# Editing a minibinder against an acylphosphatase-like protein

The target is an acylphosphatase-like domain-containing protein from unclassified Bacteroidota. The site spans a helix, nearby strands and their adjoining loops, and a 68-residue minibinder meets it with its second and third helices. Every structure and binding effect described here is predicted by computation, not measured.

Target sequence: MQRNTQHKPITKNQAKIVLTGNFNINSSIPFEVYRQAVKYDVTGHIKFQEHGKSEIVVEAENKTVEAFVHWLIIFVKKLGIHMNLNWSDSILNYNEFRIIHLKHEQLNA

Starting binder: QKFKLPVKFKSPEAQKLADRFFKELQKVAGDEKKMTALLNKYFSNVSSEEWDIIAQVYQVVMKQVAAQ

A model of the two together, with the target as the first chain:
């Protein structure tokens, strides 16, 4: 079902997800997310920071993104990780899913 | 079905880690429980630099497996 007031008909959808928690004791999370992203055939990335924050962007057909998000909700709930999900209509046409390591909280302006 | 690691690292220490992880990862590819156990083994005590090496090798292997 399409919502004409907020979205144009689209063949793809995008989810922007922020995970927060104690990632320092479970740094394998980006790898598990990567494996599932490949399995579900979603594109995008996970940007991992050692201080308990990761940003995930997934892009695929709507039903595929919804399936991936459903898996992710169950996965992070078991780990005590907090999840914030936002849907986006800004399709960027990522061609693969990547793990991106954001090293060091030392910000360079 | 085994692949050569197509990535080279500048440091001999980095190359040794990459080659070791590559070998172990290929042995468990396709087995979800063994994959999870391997990742947990490596990430129980890993530096930021080691994390980057492992992540790069992991993505190379997973892309190759997905292409088969």
């Amino acid at each position: 079902m399409q919502r004409n007031t907020q979205h144009k008909p689209i063949t793809k959808n995008q989810a922007k997800i922020v995970l927060t928690g104690n990632f320092n004791i479970n740094s394998s999370i980006p790898f598990e997310v990567y494996r599932q992203a490949v399995k579900y055939d979603v594109t995008g990335h996970i940007k991992f920071q050692e201080h308990g924050k990761s940003e995930i962007v997934v892009e695929a057909e709507n039903k595929t993104v919804e399936a991936f998000v459903h898996w992710l909700i169950i996965f992070v709930k078991k780990l005590g990780i907090h999840m914030n999900l936002n849907w986006s209509d800004s399709i960027l046409n990522y061609n693969e899913f990547r793990i991106i390591h954001l090293k060091h909280e030392q910000l360079n302006a | 079905q085994k692949f050569k690691l197509p990535v080279k690292f500048k440091s001999p220490e980095a190359q040794k880690l990459a080659d070791r992880f590559f070998k172990e990862l290929q042995k468990v590819a396709g087995d979800e429980k063994k994959m999870t156990a391997l990742l947990n083994k490596y990430f129980s005590n890993v530096s930021s630099e080691e994390w980057d090496i492992i992540a790069q090798v992991y993505q190379v292997v997973m892309k190759q497996v997905a292409a088969q």

The target's helix presents Phe31, Tyr34 and Arg35, its strands supply Phe48, Ile99 and His101, and its loops add Asn26, Ser27, Glu96 and Lys103. Each mutant is made from the running best, initially the starting binder, and its edits are carried forward only if it ranks better.

## Along the target's helix and neighbouring strands

What happens when the binder takes Met35Trp and Met62Asn together?

Prediction: The mutant ranks far worse, with no reliable binding pose. Met35 only grazes target Arg35, while Met62 rests on target Tyr34. A short, polar asparagine may cover that ring poorly, or tryptophan may crowd the interface; the effects cannot be separated.

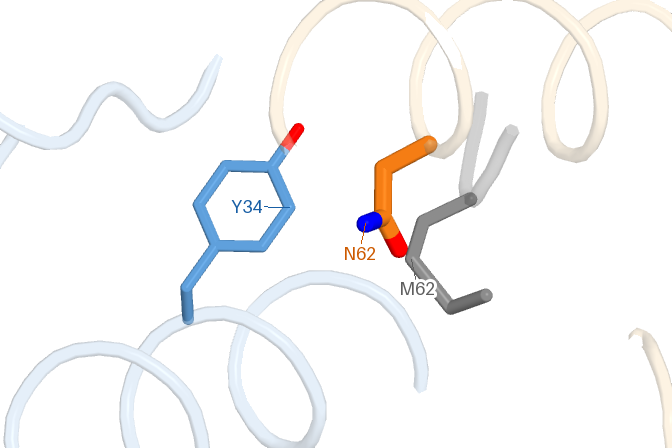
Met62Asn beside target Tyr34, with the old side chain gray, the new one orange and target residues blue. These views use one predicted model apiece and draw its polar contacts as dashes; the discussion ignores those that don't recur across predictions.

How does Thr36Ile fare on the binder's second helix?

Prediction: It is predicted to be strongly deleterious. Thr36 lies at the fringe of target Glu32 and Arg35, and the mutant cannot be placed with confidence. Those charged neighbours may prefer a hydroxyl group, but such light contact does not explain so large a loss.

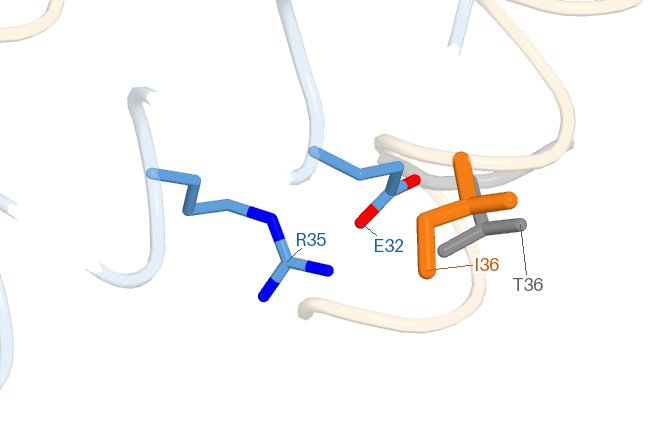
Thr36Ile, overlaid on the earlier pose, near target Glu32 and Arg35.

What follows from Asn40Thr with Gln59Asp?

Prediction: The pair ranks far worse and leaves the pose uncertain. Asn40 hardly reaches target Ser28, but Gln59 lies against target Tyr34 and Ile99 and hydrogen-bonds to the Ile99 backbone. Aspartate may be too short for that bond, though neither edit is isolated.

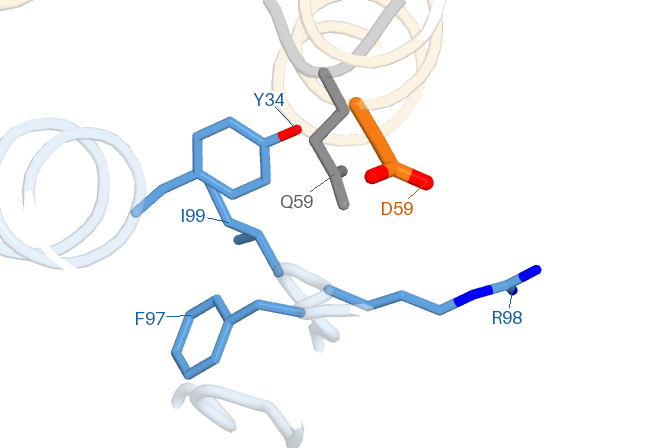
Gln59Asp with target Tyr34, Phe97, Arg98 and Ile99.

How do Ser48His and Lys63Glu compare with the running best?

Prediction: Together they rank far worse, and no dependable complex emerges. Ser48 skims target Glu50, His101 and Lys103, whereas Lys63 forms a salt bridge with target Glu96. Reversing that charge plausibly turns attraction into repulsion, though histidine may contribute too.

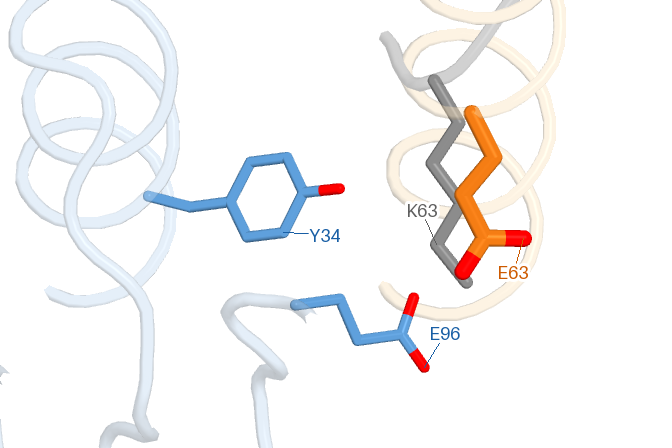
Lys63Glu, overlaid on the earlier pose, with target Tyr34 and Glu96.

What does Phe43His do?

Prediction: It ranks far worse. Binder Phe43 sits against target Ser27, Ser28 and Phe31, while the histidine mutant has no settled placement. A more polar side chain is probably a poor partner for the hydrophobic ring of Phe31.

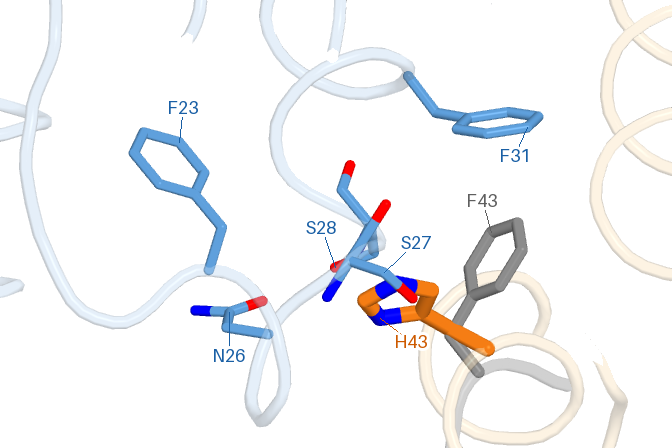
Phe43His, overlaid on the earlier pose, near target Ser27, Ser28 and Phe31.

What about Phe43Trp combined with Lys63Tyr?

Prediction: This combination is predicted to be strongly deleterious, and its pose is unresolved. Tryptophan may be too bulky for the space beside target Ser28 and Phe31, and tyrosine cannot keep the salt bridge to target Glu96. Either could account for the loss.

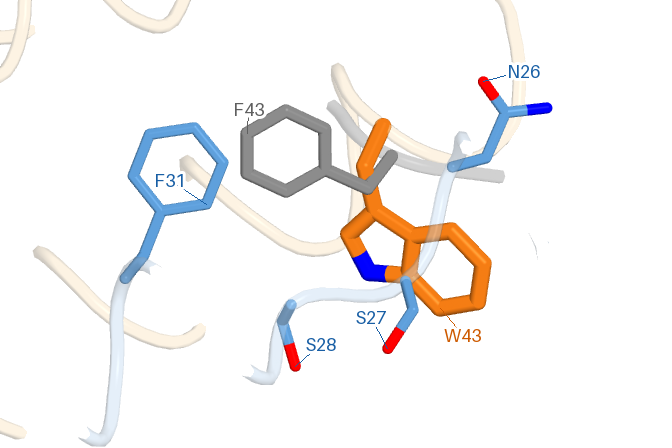
Phe43Trp with target Asn26, Ser27, Ser28 and Phe31.

How does the binder respond to Glu32Asp and Met35Lys?

Prediction: It ranks far worse, lacking a trustworthy pose. Binder Glu32 pairs with the charge of target Arg35, which binder Met35 just brushes. Shortening the acid while adding a positive charge nearby may upset that pairing.

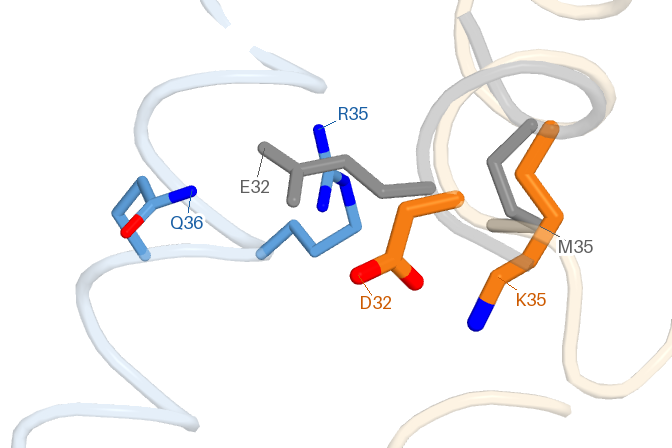
Glu32Asp and Met35Lys, overlaid on the earlier pose, with target Arg35 and Gln36.

## The hydrophobic patch and its rim

Where do Trp51Leu and Ile54Phe leave the design?

Prediction: It ranks far worse, with no clear docking arrangement. Trp51 nestles among target Pro30, Phe31, Phe48, Ile99 and His101 and hydrogen-bonds to the Ser27 backbone; Ile54 also meets target Phe31. Leucine offers less surface and no side-chain donor, and phenylalanine could add crowding.

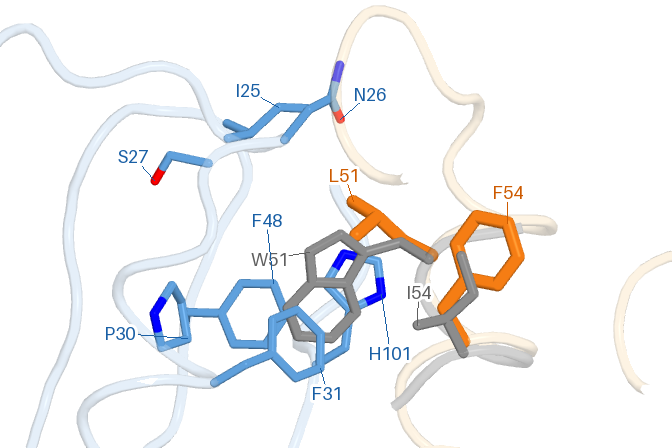
Trp51Leu and Ile54Phe among target Ser27, Pro30, Phe31, Phe48 and His101.

What is the effect of Gln59Leu alone?

Prediction: The edit is predicted to be strongly deleterious, and the pose becomes unreliable. Leucine could in principle cover target Tyr34 and Ile99, but its side chain cannot hydrogen-bond to the Ile99 backbone. This suggests that glutamine's amide matters along with its reach.

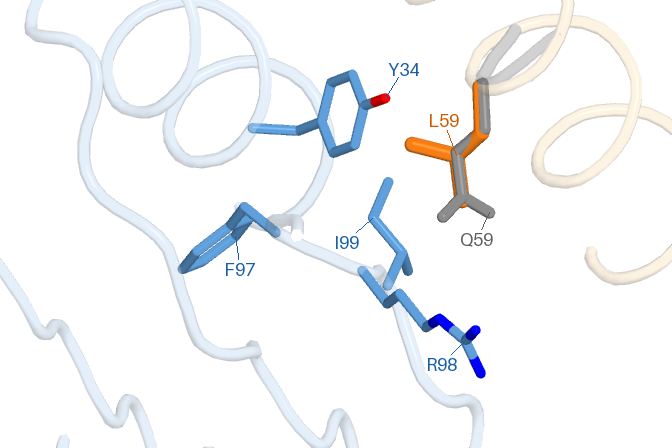
Gln59Leu, overlaid on the earlier pose, near target Tyr34 and Ile99.

How does Val46Ser, in the binder's loop between the two helices, turn out?

Prediction: It ranks worse, with an uncertain placement. Val46 has no persistent target contact in the running best, so the contacts do not explain this. Valine may help shape the loop.

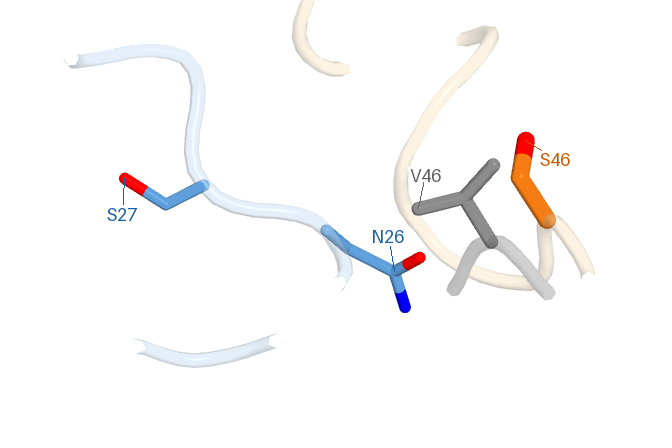
Val46Ser near target Asn26 and Ser27.

What comes of pairing Phe43Leu with Tyr58Arg?

Prediction: The mutant ranks far worse and has no convincing pose. Both original rings touch target Phe31, and Tyr58 also hydrogen-bonds to its backbone and leans on target Tyr34. With both changed at once, this mutant alone cannot show which edit is responsible.

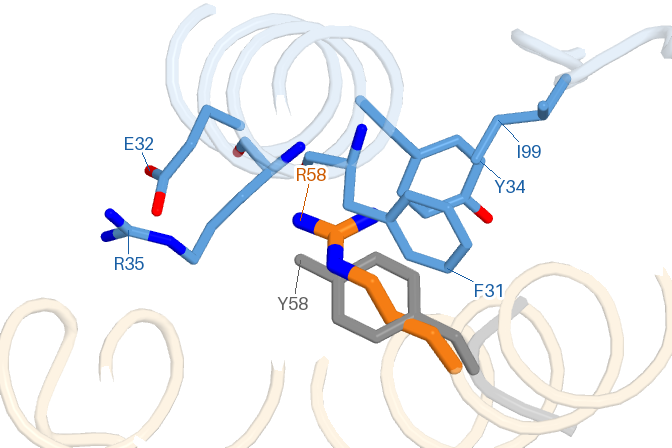
Tyr58Arg, overlaid on the earlier pose, with target Phe31, Tyr34 and Arg35.

How does Trp51Met rank?

Prediction: Far worse, with no secure placement. Methionine is hydrophobic but lacks the broad ring that spans target Pro30, Phe31, Phe48, Ile99 and His101, and its side chain cannot donate a hydrogen bond. Hydrophobicity alone appears insufficient, consistent with the earlier leucine mutant.

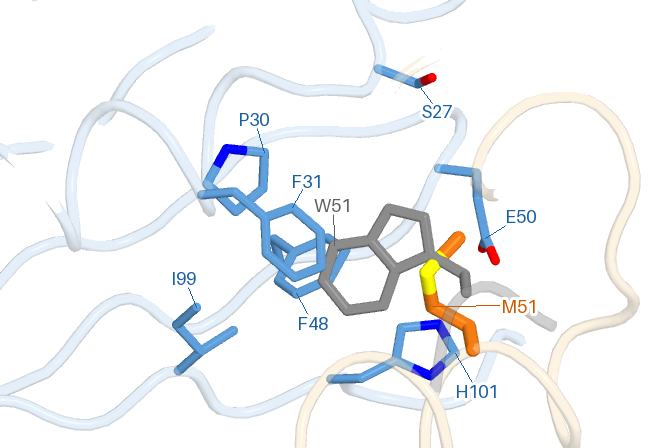
Trp51Met among target Pro30, Phe31, Phe48, Ile99 and His101.

What does Ala66Arg do near the binder's C-terminus?

Prediction: It is predicted to be deleterious. Alanine scarcely meets target Val38, whereas arginine lies against it, so the contacts alone do not explain the decline. Holding a flexible, charged side chain on a nonpolar one may cost more than it returns.

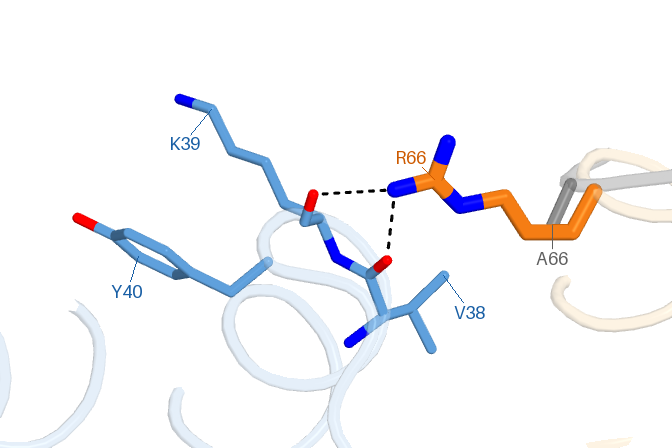
Ala66Arg with target Val38, Lys39 and Tyr40.

What results from Ser48Leu and Asp52His?

Prediction: The pair ranks far worse, leaving the complex poorly defined. Ser48 is peripheral, but Asp52 hydrogen-bonds to target His101 and forms a salt bridge with target Lys103. Losing the negative charge is a plausible cause, although leucine at this polar rim could also hurt.

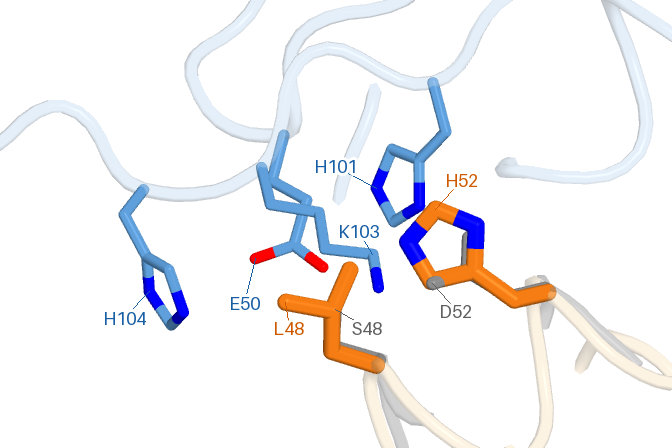
Ser48Leu and Asp52His, overlaid on the earlier pose, near target Glu50, His101 and Lys103.

And Tyr58Asn together with Gln59Glu?

Prediction: These edits are predicted to be strongly deleterious, with no reliable pose. Asparagine removes the ring lying on target Phe31 and Tyr34. Glutamate keeps glutamine's length but lacks its ability to donate a hydrogen bond to the target Ile99 backbone. Both losses may count.

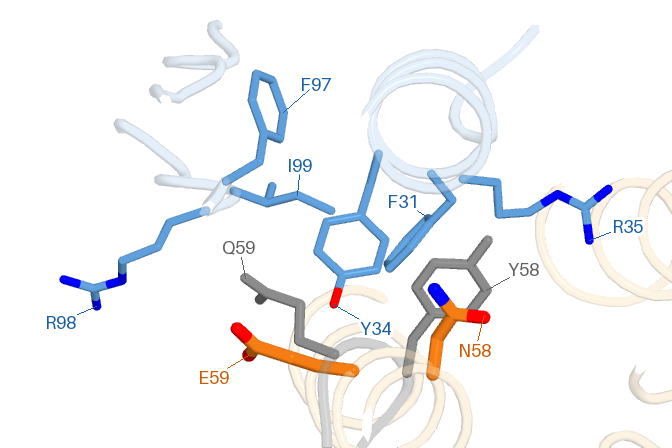
Tyr58Asn and Gln59Glu with target Phe31, Tyr34, Arg35 and Ile99.

## Around the target's Phe31 and Tyr34

How does Phe43Leu fare by itself?

Prediction: It ranks far better and becomes the running best. Leu43 retains contact with target Ser28 and Phe31 and now meets Asn26. The backbones of binder Leu43 and Ser44 gain hydrogen bonds to that asparagine, while binder Tyr58 loses its bond to the Phe31 backbone. A compact, nonpolar side chain may let the binder settle against the target's loop in a way that polar histidine and bulky tryptophan would not. The earlier mutant containing Phe43Leu differs from this one only by Tyr58Arg, which implicates the arginine in that loss.

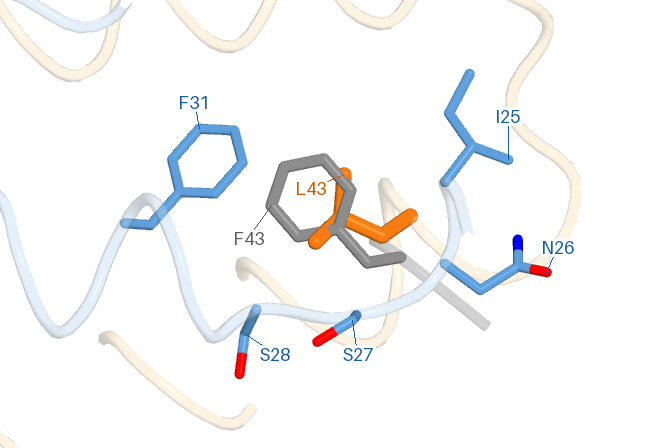
Phe43Leu with target Ile25, Asn26, Ser27, Ser28 and Phe31.

With Leu43 in place, what do Leu39Pro and Asn45Lys do?

Prediction: They rank far worse. Pro39 still touches target Phe31, and binder Asn40 gains a hydrogen bond to target Ser28, but Lys45 loses asparagine's faint contact with target Asn26. The backbone bonds to Asn26 vanish, as does the contact that binder Val46 makes with target Ile25 in the running best. Proline may distort the second helix, though its effect is not isolated.

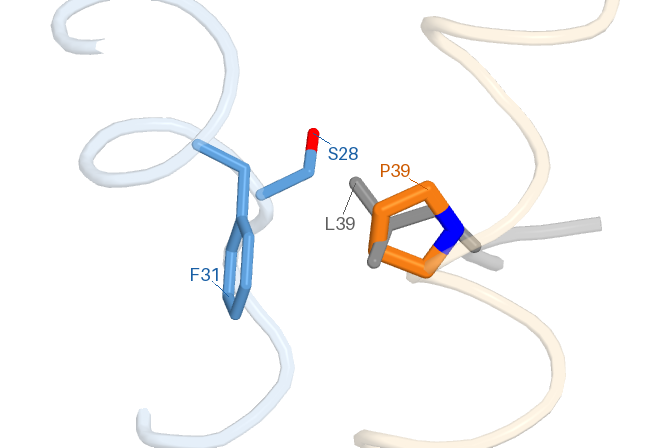
Leu39Pro beside target Ser28 and Phe31.

What happens with Glu49Tyr and Trp51Leu?

Prediction: The mutant ranks far worse and cannot be docked with confidence. Glu49 has no lasting target contact, while Trp51 still fills the hydrophobic patch, now also touching target Ile25 and bonding to its backbone. Losing tryptophan is the likelier cause, given the other mutants at that position.

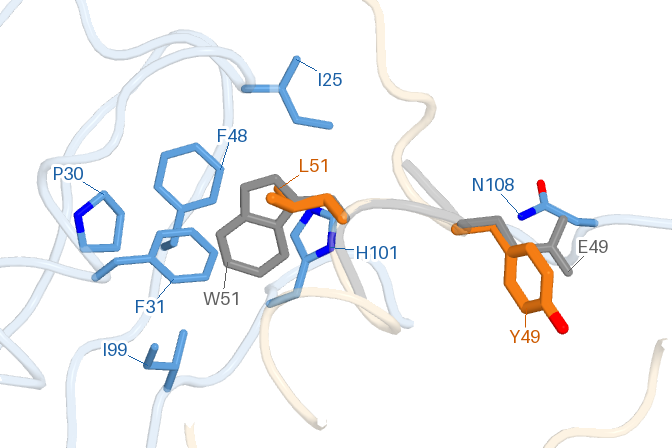
Trp51Leu and Glu49Tyr, overlaid on the earlier pose, near target Ile25, Phe31, Phe48 and His101.

How do Ile54Leu and Met62Leu affect the design?

Prediction: They are predicted to be beneficial, and both join the running best. Leu54 keeps the contact with target Phe31. Leu62 stays on target Tyr34 but gives up the contact Met62 makes with target Arg35 in the Leu43 design. These contacts offer no clear explanation; leucine may simply fit the rings better, and neither edit can be credited alone.

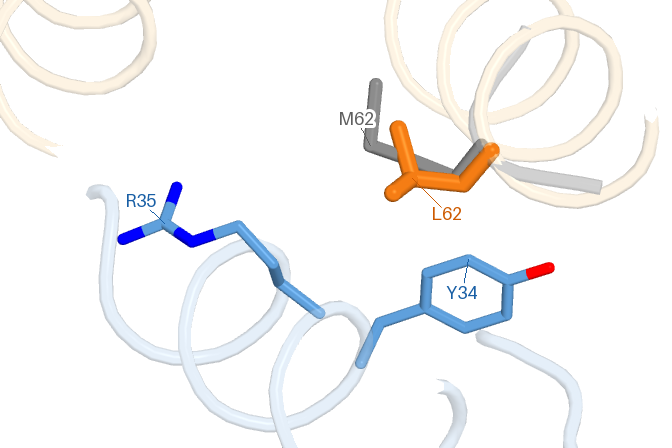
Met62Leu with target Tyr34 and Arg35.

## The whole interface

The best design overall carries Phe43Leu, Ile54Leu and Met62Leu. It ranks far better than the start, and its interface is predicted with confidence.

Final binder: QKFKLPVKFKSPEAQKLADRFFKELQKVAGDEKKMTALLNKYLSNVSSEEWDILAQVYQVVLKQVAAQ

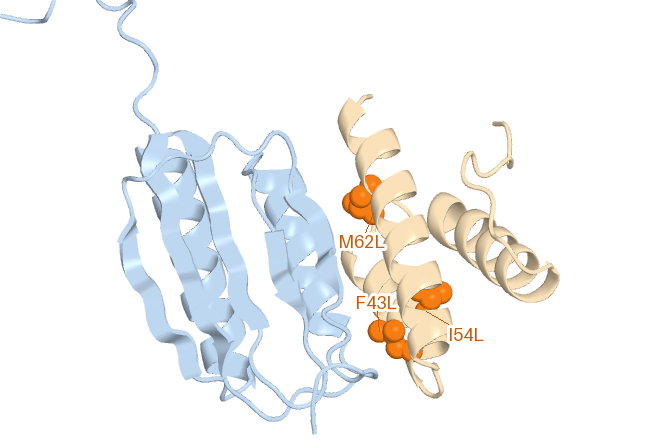
The final complex, with the target pale blue, the binder pale orange and side chains that differ from the start as orange spheres.

The predictions favor a binder that covers target Phe31 and Tyr34 with hydrophobic side chains: Leu39, Leu43, Leu54, Ala55, Tyr58 and Leu62. The clearest gain comes from leucine at position 43, accompanied by backbone hydrogen bonds to target Asn26. They also favor tryptophan at 51 and glutamine at 59, each combining close packing with a hydrogen bond to the target's backbone.

Around this core, the favored design keeps complementary polar groups: binder Glu32 pairs with target Lys39, binder Thr36 with target Arg35, binder Asp52 with target His101 and Lys103, and binder Lys63 with target Glu96. Support for the charged positions comes only from combined edits.

The predictions argue against shrinking binder Trp51, removing the amide of Gln59, or placing isoleucine at 36, histidine at 43, serine at 46, or arginine at 58 or 66. Less directly, they also disfavor proline at 39 and a reversed charge at 63.